The target was an acyl carrier protein from Prevotellaceae.

Target sequence: MERKELTEKVKECIKSSLSDVKAVDELNDDTPLIAEDGETGLFDNSLCVLEVTSGLVTEFEVDPAIFKKESFKNVATLVDTIEEALGKK

Starting nanobody, numbered sequentially along the chain: EVQLVESGGGLVQAGGSLGLSCSASGLIVSIAIMGWYRQAPGKQREFVARIFINGRTGYADTVKGRFTISRDNAKNTVYLQMNSLKPEDTAVYYCSSLDPDLDEYWGQGTLVTVSS

Structure prediction before any mutation:
């Protein structure tokens, strides 16, 4: 799977996983997810993190343990995590 | 301190049924991704079943239609009902959790032996 296609599928999965939690606007590769100090991220509570993790595990058939806090820095780092896992299948 | 304690393992005849339990303390099962894995002698640990915080479930292809994962939030316990057991299901079964901080926890395992 090409990285560009993977990125779009990840963005779609984020939107669908959060559909009952919060409204999600346009996503870019650099959209912050888990906030760093002095930064606002899309995942402003722990429910967001687990809902999106659950959606990604289901969509890509990956082990949830591959996801760490650093995986959720932004959309690009989340895609990196999934791309690495899929390359090891 | 988080603890996951499996129980219900034992010896069962092929075609039989067995129910496993995983009692949790130090975490709340309803806000964690809970799962069952198994490891047969000389083999790698493999995924069996998973239950997500919204109640959706997932299964390995080898157990679909035979095994059911469920959760009792009041008892803080996760279950694995195993039906139509085969000798190939013989393994140590482990309960696992992934909490909201993305910390992973494992139980000690319970042995299931399926004889022909």
């Amino acid at each position: 799977m090409e990285r560009k296609e993977l990125t779009e599928k990840v963005k779609e999965c984020i939107k669908s996983s959060l559909s009952d939690v919060k409204a999600v606007d346009e996503l870019n590769d650099d959209t912050p997810l888990i906030a760093e100090d002095g930064e606002t991220g899309l995942f402003d509570n722990s429910l967001c993190v687990l809902e999106v993790t659950s959606g990604l595990v289901t969509e890509f058939e990956v082990d949830p343990a591959i996801f760490k806090k650093e995986s959720f820095k932004n959309v690009a780092t989340l895609v990196d995590t999934i791309e690495e896992a899929l390359g090891k299948k | 301190e988080v603890q996951l304690v499996e129980s219900g393992g034992g010896l069962v005849q092929a075609g039989g049924s067995l129910g496993l339990s995983c009692s949790a303390s130090g975490l709340i099962v309803s806000i964690a991704i809970m799962g069952w894995y198994r490891q047969a002698p000389g083999k790698q640990r493999e995924f069996v079943a998973r239950i997500f915080i919204n109640g959706r479930t997932g299964y390995a292809d080898t157990v679909k239609g035979r095994f059911t994962i469920s959760r009792d939030n009041a008892k803080n316990t996760v279950y694995l009902q195993m039906n139509s057991l085969k000798p190939e299901d013989t393994a140590v079964y482990y309960c696992s959790s992934l909490d909201p901080d993305l910390d992973e926890y494992w139980g000690q395992g319970t042995l299931v032996t399926v004889s022909s």

All structures and binding outcomes here are computed predictions, with no affinity measurements behind them.

## Mutant 1: Leu102Gly

Leu102, in the nanobody's CDR3, lay against Val49, Lys68, Lys69 and Phe72 of the target. Replacing it with glycine sharply reduced predicted binding, and the starting design remained the template. No reliable pose emerged; glycine probably left this patch uncovered and loosened the loop.

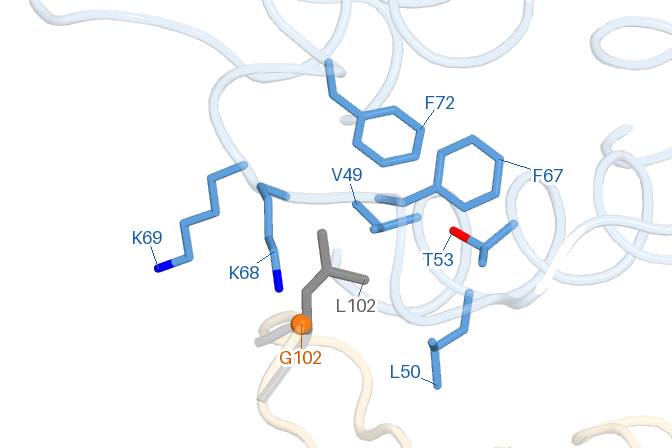
Leu102Gly overlaid on the template's pose near target Val49 and Phe72, with the old side chain gray, the new orange and target residues blue. The close-ups each come from a single predicted structure, whose polar contacts are dashed; the text follows the consensus of the predictions, so the two can differ.

## Mutant 2: Phe52Ile and Pro100Ile

Phe52 in CDR2 rested on target Ser54 and Val57, and Pro100 in CDR3 on target Leu50. With isoleucine at both, predicted binding was reduced. The complex could not be modelled confidently. Branched side chains may have fitted poorly where rings had been, though either replacement could be responsible.

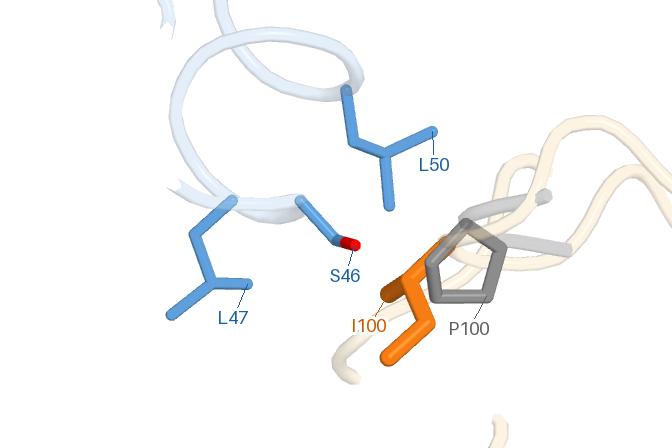
Pro100Ile beside target Ser46, Leu47 and Leu50.

## Mutant 3: Phe52Ser

Serine alone replaced the ring covering target Ser54 and Val57. Predicted binding fell, and the pose was uncertain. A small hydroxyl side chain presumably could not bury the valine as phenylalanine had.

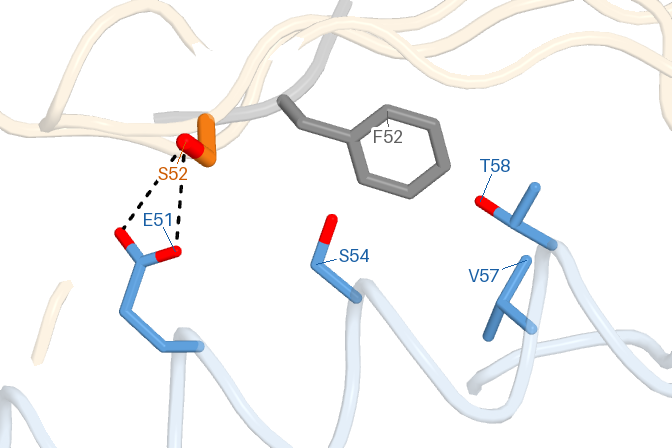
Phe52Ser near target Ser54 and Val57.

## Mutant 4: Leu102Ala

The leucine touching target Val49, Lys68, Lys69 and Phe72 was shortened to alanine. Predicted binding was greatly reduced, with no dependable pose. This template apparently needed more nonpolar bulk there than a methyl group supplied.

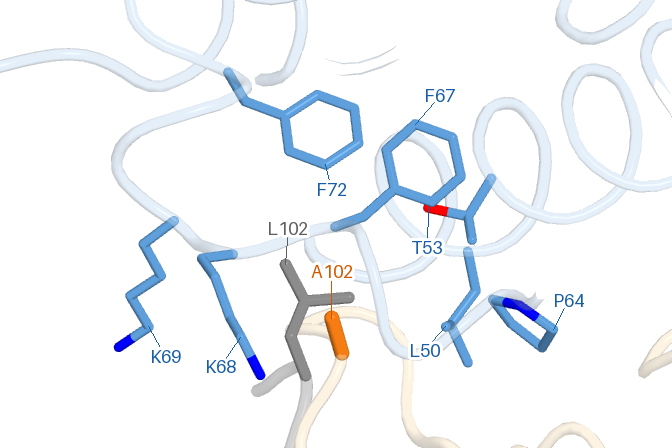
Leu102Ala superposed on the template's pose near target Lys68, Lys69 and Phe72.

## Mutant 5: Ile53Val

Ile53 in CDR2 contacted target Leu50 and Glu51. Valine, one carbon shorter, left predicted binding essentially unchanged and was not adopted. It kept Leu50 but lost Glu51, suggesting that the hydrophobic contact was the useful one.

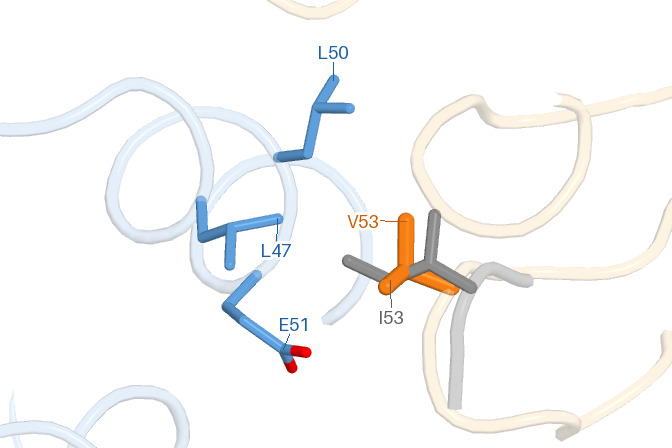
Ile53Val beside target Leu50 and Glu51.

## Mutant 6: Asn54His and Pro100Ala

Asn54 in CDR2 only grazed target Glu51, while Pro100 sat on target Leu50. The pair of replacements improved predicted binding, and this mutant became the template. His54 lay against Glu51 and hydrogen-bonded to it, while Ala100 kept Leu50 and added target Ser46. Histidine makes a good donor for a carboxylate, and removing proline may have let CDR3 settle, but their contributions were not separated.

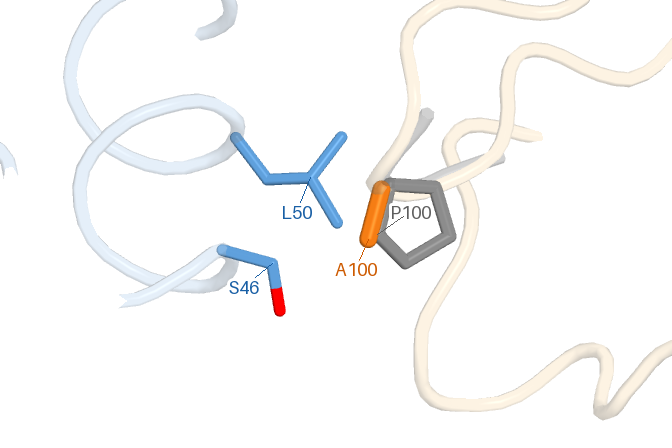
Pro100Ala beside target Ser46 and Leu50.

## Mutant 7: Leu102Ala

In the new template, Leu102 still met target Val49, Lys68, Lys69 and Phe72, and alanine was tried again. The result was a large reduction in predicted binding and no trustworthy pose. His54 and Ala100 seemingly could not make up for the lost packing.

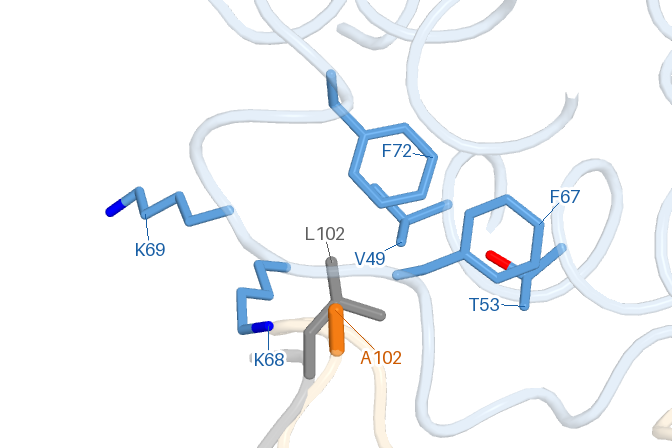
Leu102Ala near target Val49, Lys68, Lys69 and Phe72.

## Mutant 8: His54Asn and Arg56Ala

These replacements altered two CDR2 residues that hydrogen-bonded to the target, His54 to Glu51 and Arg56 to Thr58. Predicted binding dropped steeply, and the nanobody could not be placed with confidence. Asparagine had been tolerated in the starting design, which casts suspicion on losing the arginine, although that was never tested alone.

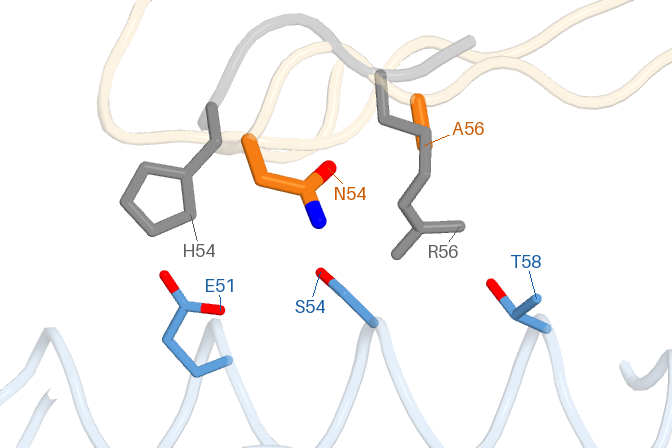
His54Asn and Arg56Ala near target Glu51, Ser54 and Thr58.

## Mutant 9: Phe52Tyr and Leu102Phe

Phe52, over target Ser54 and Val57, gained a hydroxyl, and Leu102, against target Val49, Lys68, Lys69 and Phe72, became aromatic. Together they reduced predicted binding. No convincing pose resulted, so crowding at either site remains only a guess.

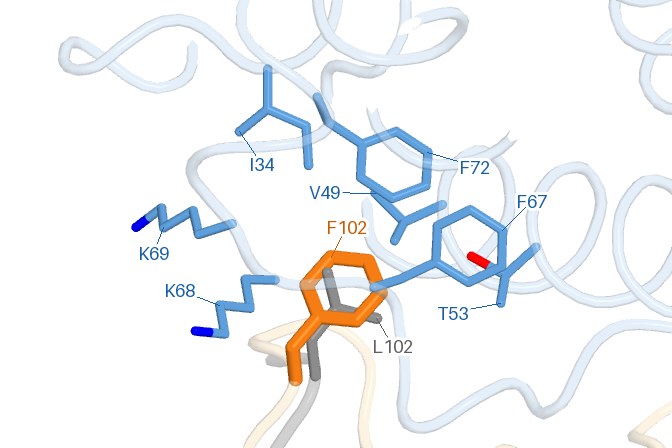
Leu102Phe near target Val49, Phe67 and Phe72.

## Mutant 10: His54Tyr and Arg56His

The residues bonding to target Glu51 and Thr58 became tyrosine and histidine, respectively. Predicted binding was much reduced, without a credible pose. Both new side chains can donate hydrogen bonds, so reach and geometry probably mattered: tyrosine is longer than histidine, and histidine shorter than arginine.

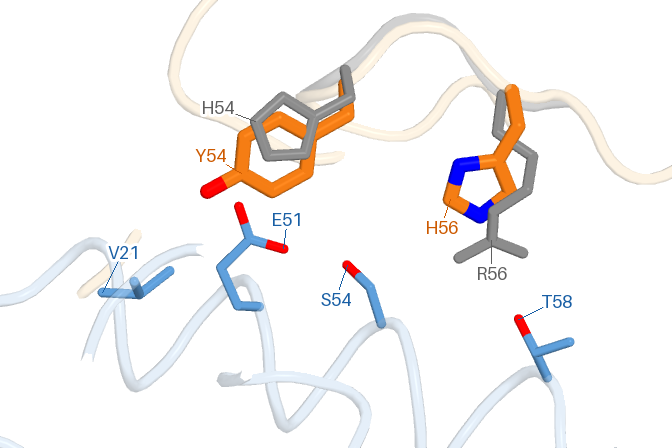
His54Tyr and Arg56His laid onto the template's pose near target Glu51 and Thr58.

## Mutant 11: Leu98Phe

Leu98 in CDR3 touched only target Pro64. Phenylalanine improved predicted binding and was carried forward. The ring reached target Thr53 and Ala65 as well as Pro64, and the nanobody's Arg50 gained a salt bridge to target Asp63. Ile33 lost target Leu50 and Leu102 lost target Val49, but the broader packing and new charge pair apparently outweighed this.

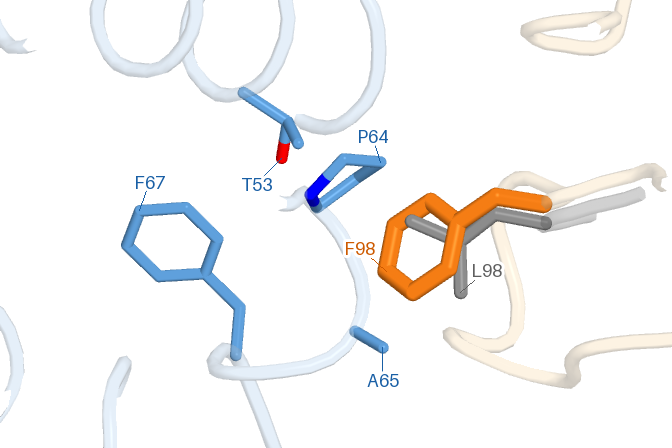
Leu98Phe among target Thr53, Pro64, Ala65 and Phe67.

## Mutant 12: Glu104Thr

Glu104 in CDR3 held its negative charge close to target Asp63. With threonine there, predicted binding improved, giving a new template. Thr104 merely brushed target Ala65, so the benefit most likely came from relieving repulsion.

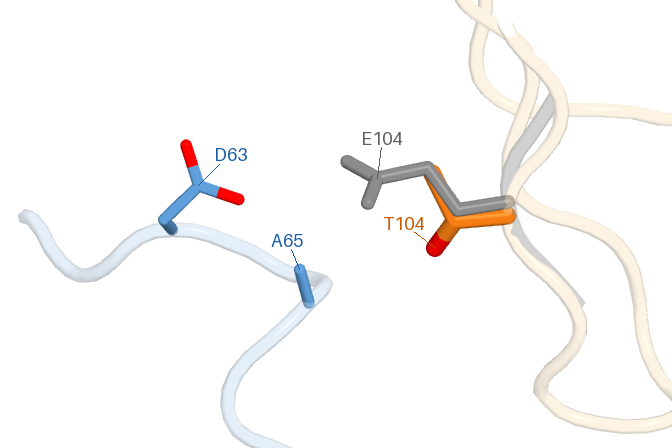
Glu104Thr near target Asp63 and Ala65.

## Mutant 13: Leu102Ala

Leu102, now touching target Lys68, Lys69 and Phe72, was once more replaced by alanine. This time predicted binding was improved, and the mutant became the template. Ala102 retained Lys68 and Phe72. Phe98 gave up target Ala65 and gained target Val49 and Phe67, while Thr104 settled against Ala65.

The same replacement had been very costly before Phe98 and Thr104 arrived. Plausibly, the phenylalanine took over the leucine's anchoring role, and trimming the leucine let the ring sit deeper.

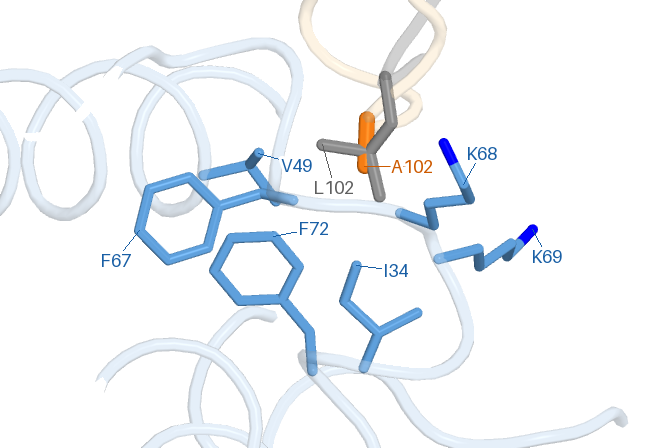
Leu102Ala near target Val49, Phe67, Lys68 and Phe72.

## Mutant 14: Thr104Gly

Thr104, resting on target Ala65, was changed to glycine. Predicted binding was severely reduced, and no firm pose was found. One small contact hardly explains so large a loss; glycine may also have made the base of CDR3 too flexible.

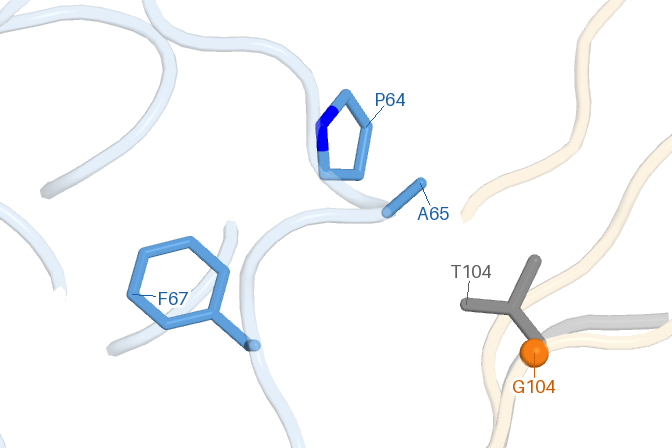
Thr104Gly near target Pro64, Ala65 and Phe67.

## Mutant 15: Phe98Asn

Phe98 now lay among target Val49, Thr53, Pro64, Phe67 and Phe72. Asparagine in its place caused a steep reduction in predicted binding and left the pose unresolved. A short polar amide was probably a poor match for this largely hydrophobic pocket.

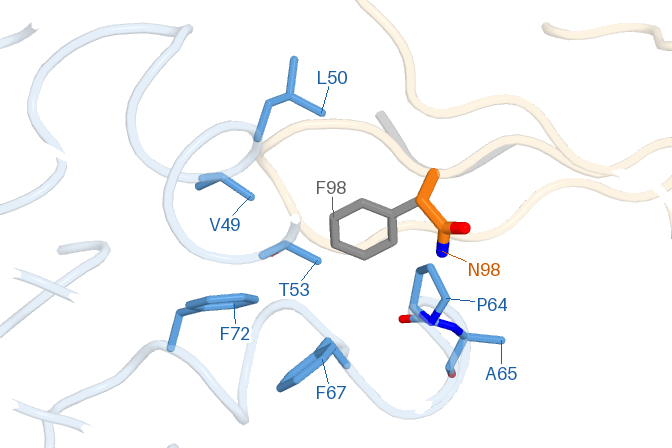
Phe98Asn overlaid on the template's pose amid target Val49, Pro64, Phe67 and Phe72.

## Mutant 16: Asp101Asn and Thr104Ile

In CDR3, Asp101 made glancing contact with target Lys69, and Thr104 leaned on target Ala65. The double replacement reduced predicted binding. Both contacts persisted, but Ile33 lost target Ser54 and Ala102 lost target Lys68. Either weaker attraction to Lys69 or a shift caused by the bulkier isoleucine could account for this.

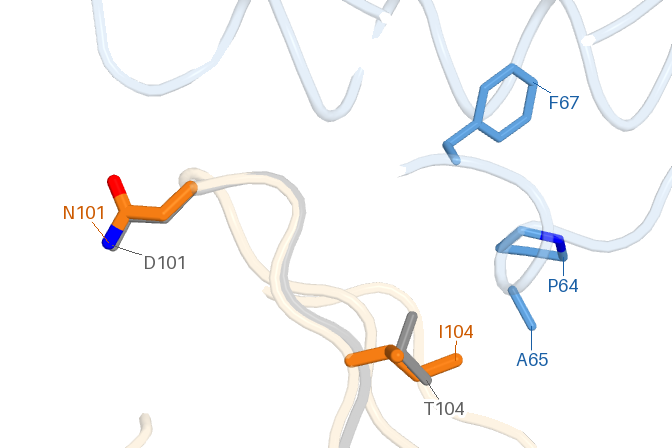
Thr104Ile and Asp101Asn, with target Pro64, Ala65 and Phe67.

## Mutant 17: Ile33Leu

Ile33 in CDR1 contacted target Thr53 and Ser54. On changing to leucine, predicted binding stayed about the same, and the template was retained. Leu33 kept Ser54 and traded Thr53 for target Leu50 and Pro64, apparently an even exchange of packing.

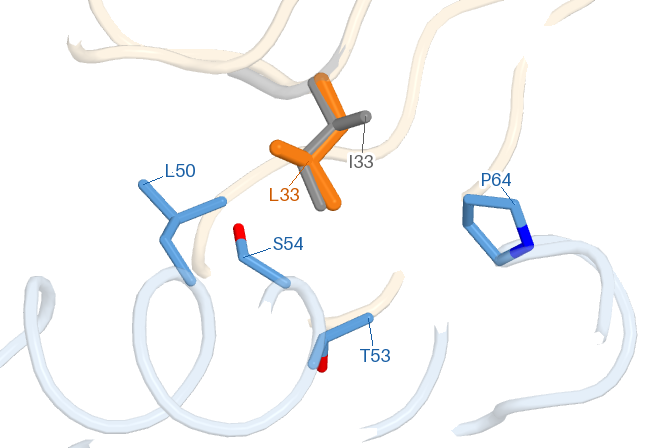
Ile33Leu among target Leu50, Thr53, Ser54 and Pro64.

## Mutant 18: Phe98Ser

Serine replaced the ring held between target Val49, Thr53, Pro64, Phe67 and Phe72. Predicted binding was drastically reduced, with no reliable pose. Like asparagine, serine presumably left the pocket unfilled.

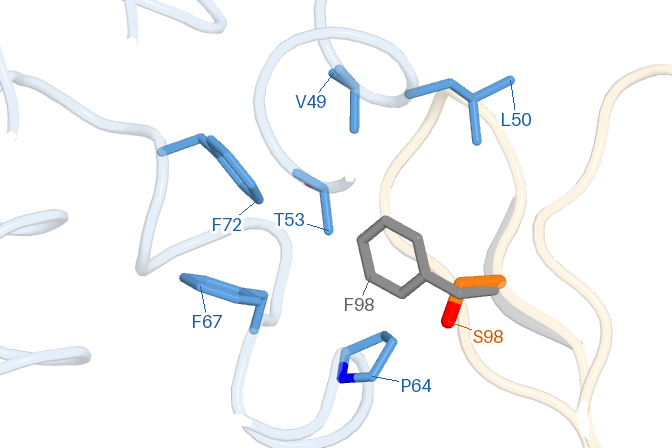
Phe98Ser superposed on the template's pose amid target Val49, Pro64, Phe67 and Phe72.

## What the target asked of a binder

The best design was mutant 13, carrying Asn54His, Leu98Phe, Pro100Ala, Leu102Ala and Glu104Thr. Its interface was modelled with confidence, and its predicted binding was far better than at the start.

Final sequence: EVQLVESGGGLVQAGGSLGLSCSASGLIVSIAIMGWYRQAPGKQREFVARIFIHGRTGYADTVKGRFTISRDNAKNTVYLQMNSLKPEDTAVYYCSSFDADADTYWGQGTLVTVSS

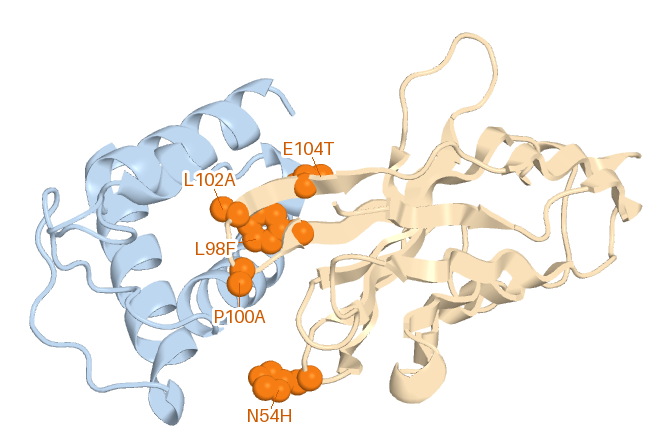
The final complex, with the target pale blue, the nanobody pale orange and side chains differing from the start as orange spheres.

Above all, the predictions favored a hydrophobic anchor in the target's patch around Val49, Pro64, Phe67 and Phe72. Phe98 served best, with a small Ala102 beside it, but shrinking position 102 helped only once Phe98 and Thr104 were present. Further packing came from Phe52 on target Ser54 and Val57, and from Ala100 on target Ser46 and Leu50. Nanobody positions 33 and 53 each tolerated a similar aliphatic residue.

Around this core, the models favored polar partners: His54 for target Glu51, Arg56 for target Thr58, and Arg50 and framework Tyr37 for target Asp63, though none was tested singly. Position 104 did best with neutral threonine. The predictions argued against negative charge near target Asp63, small polar residues at nanobody positions 52 and 98, and glycine at 102 or 104.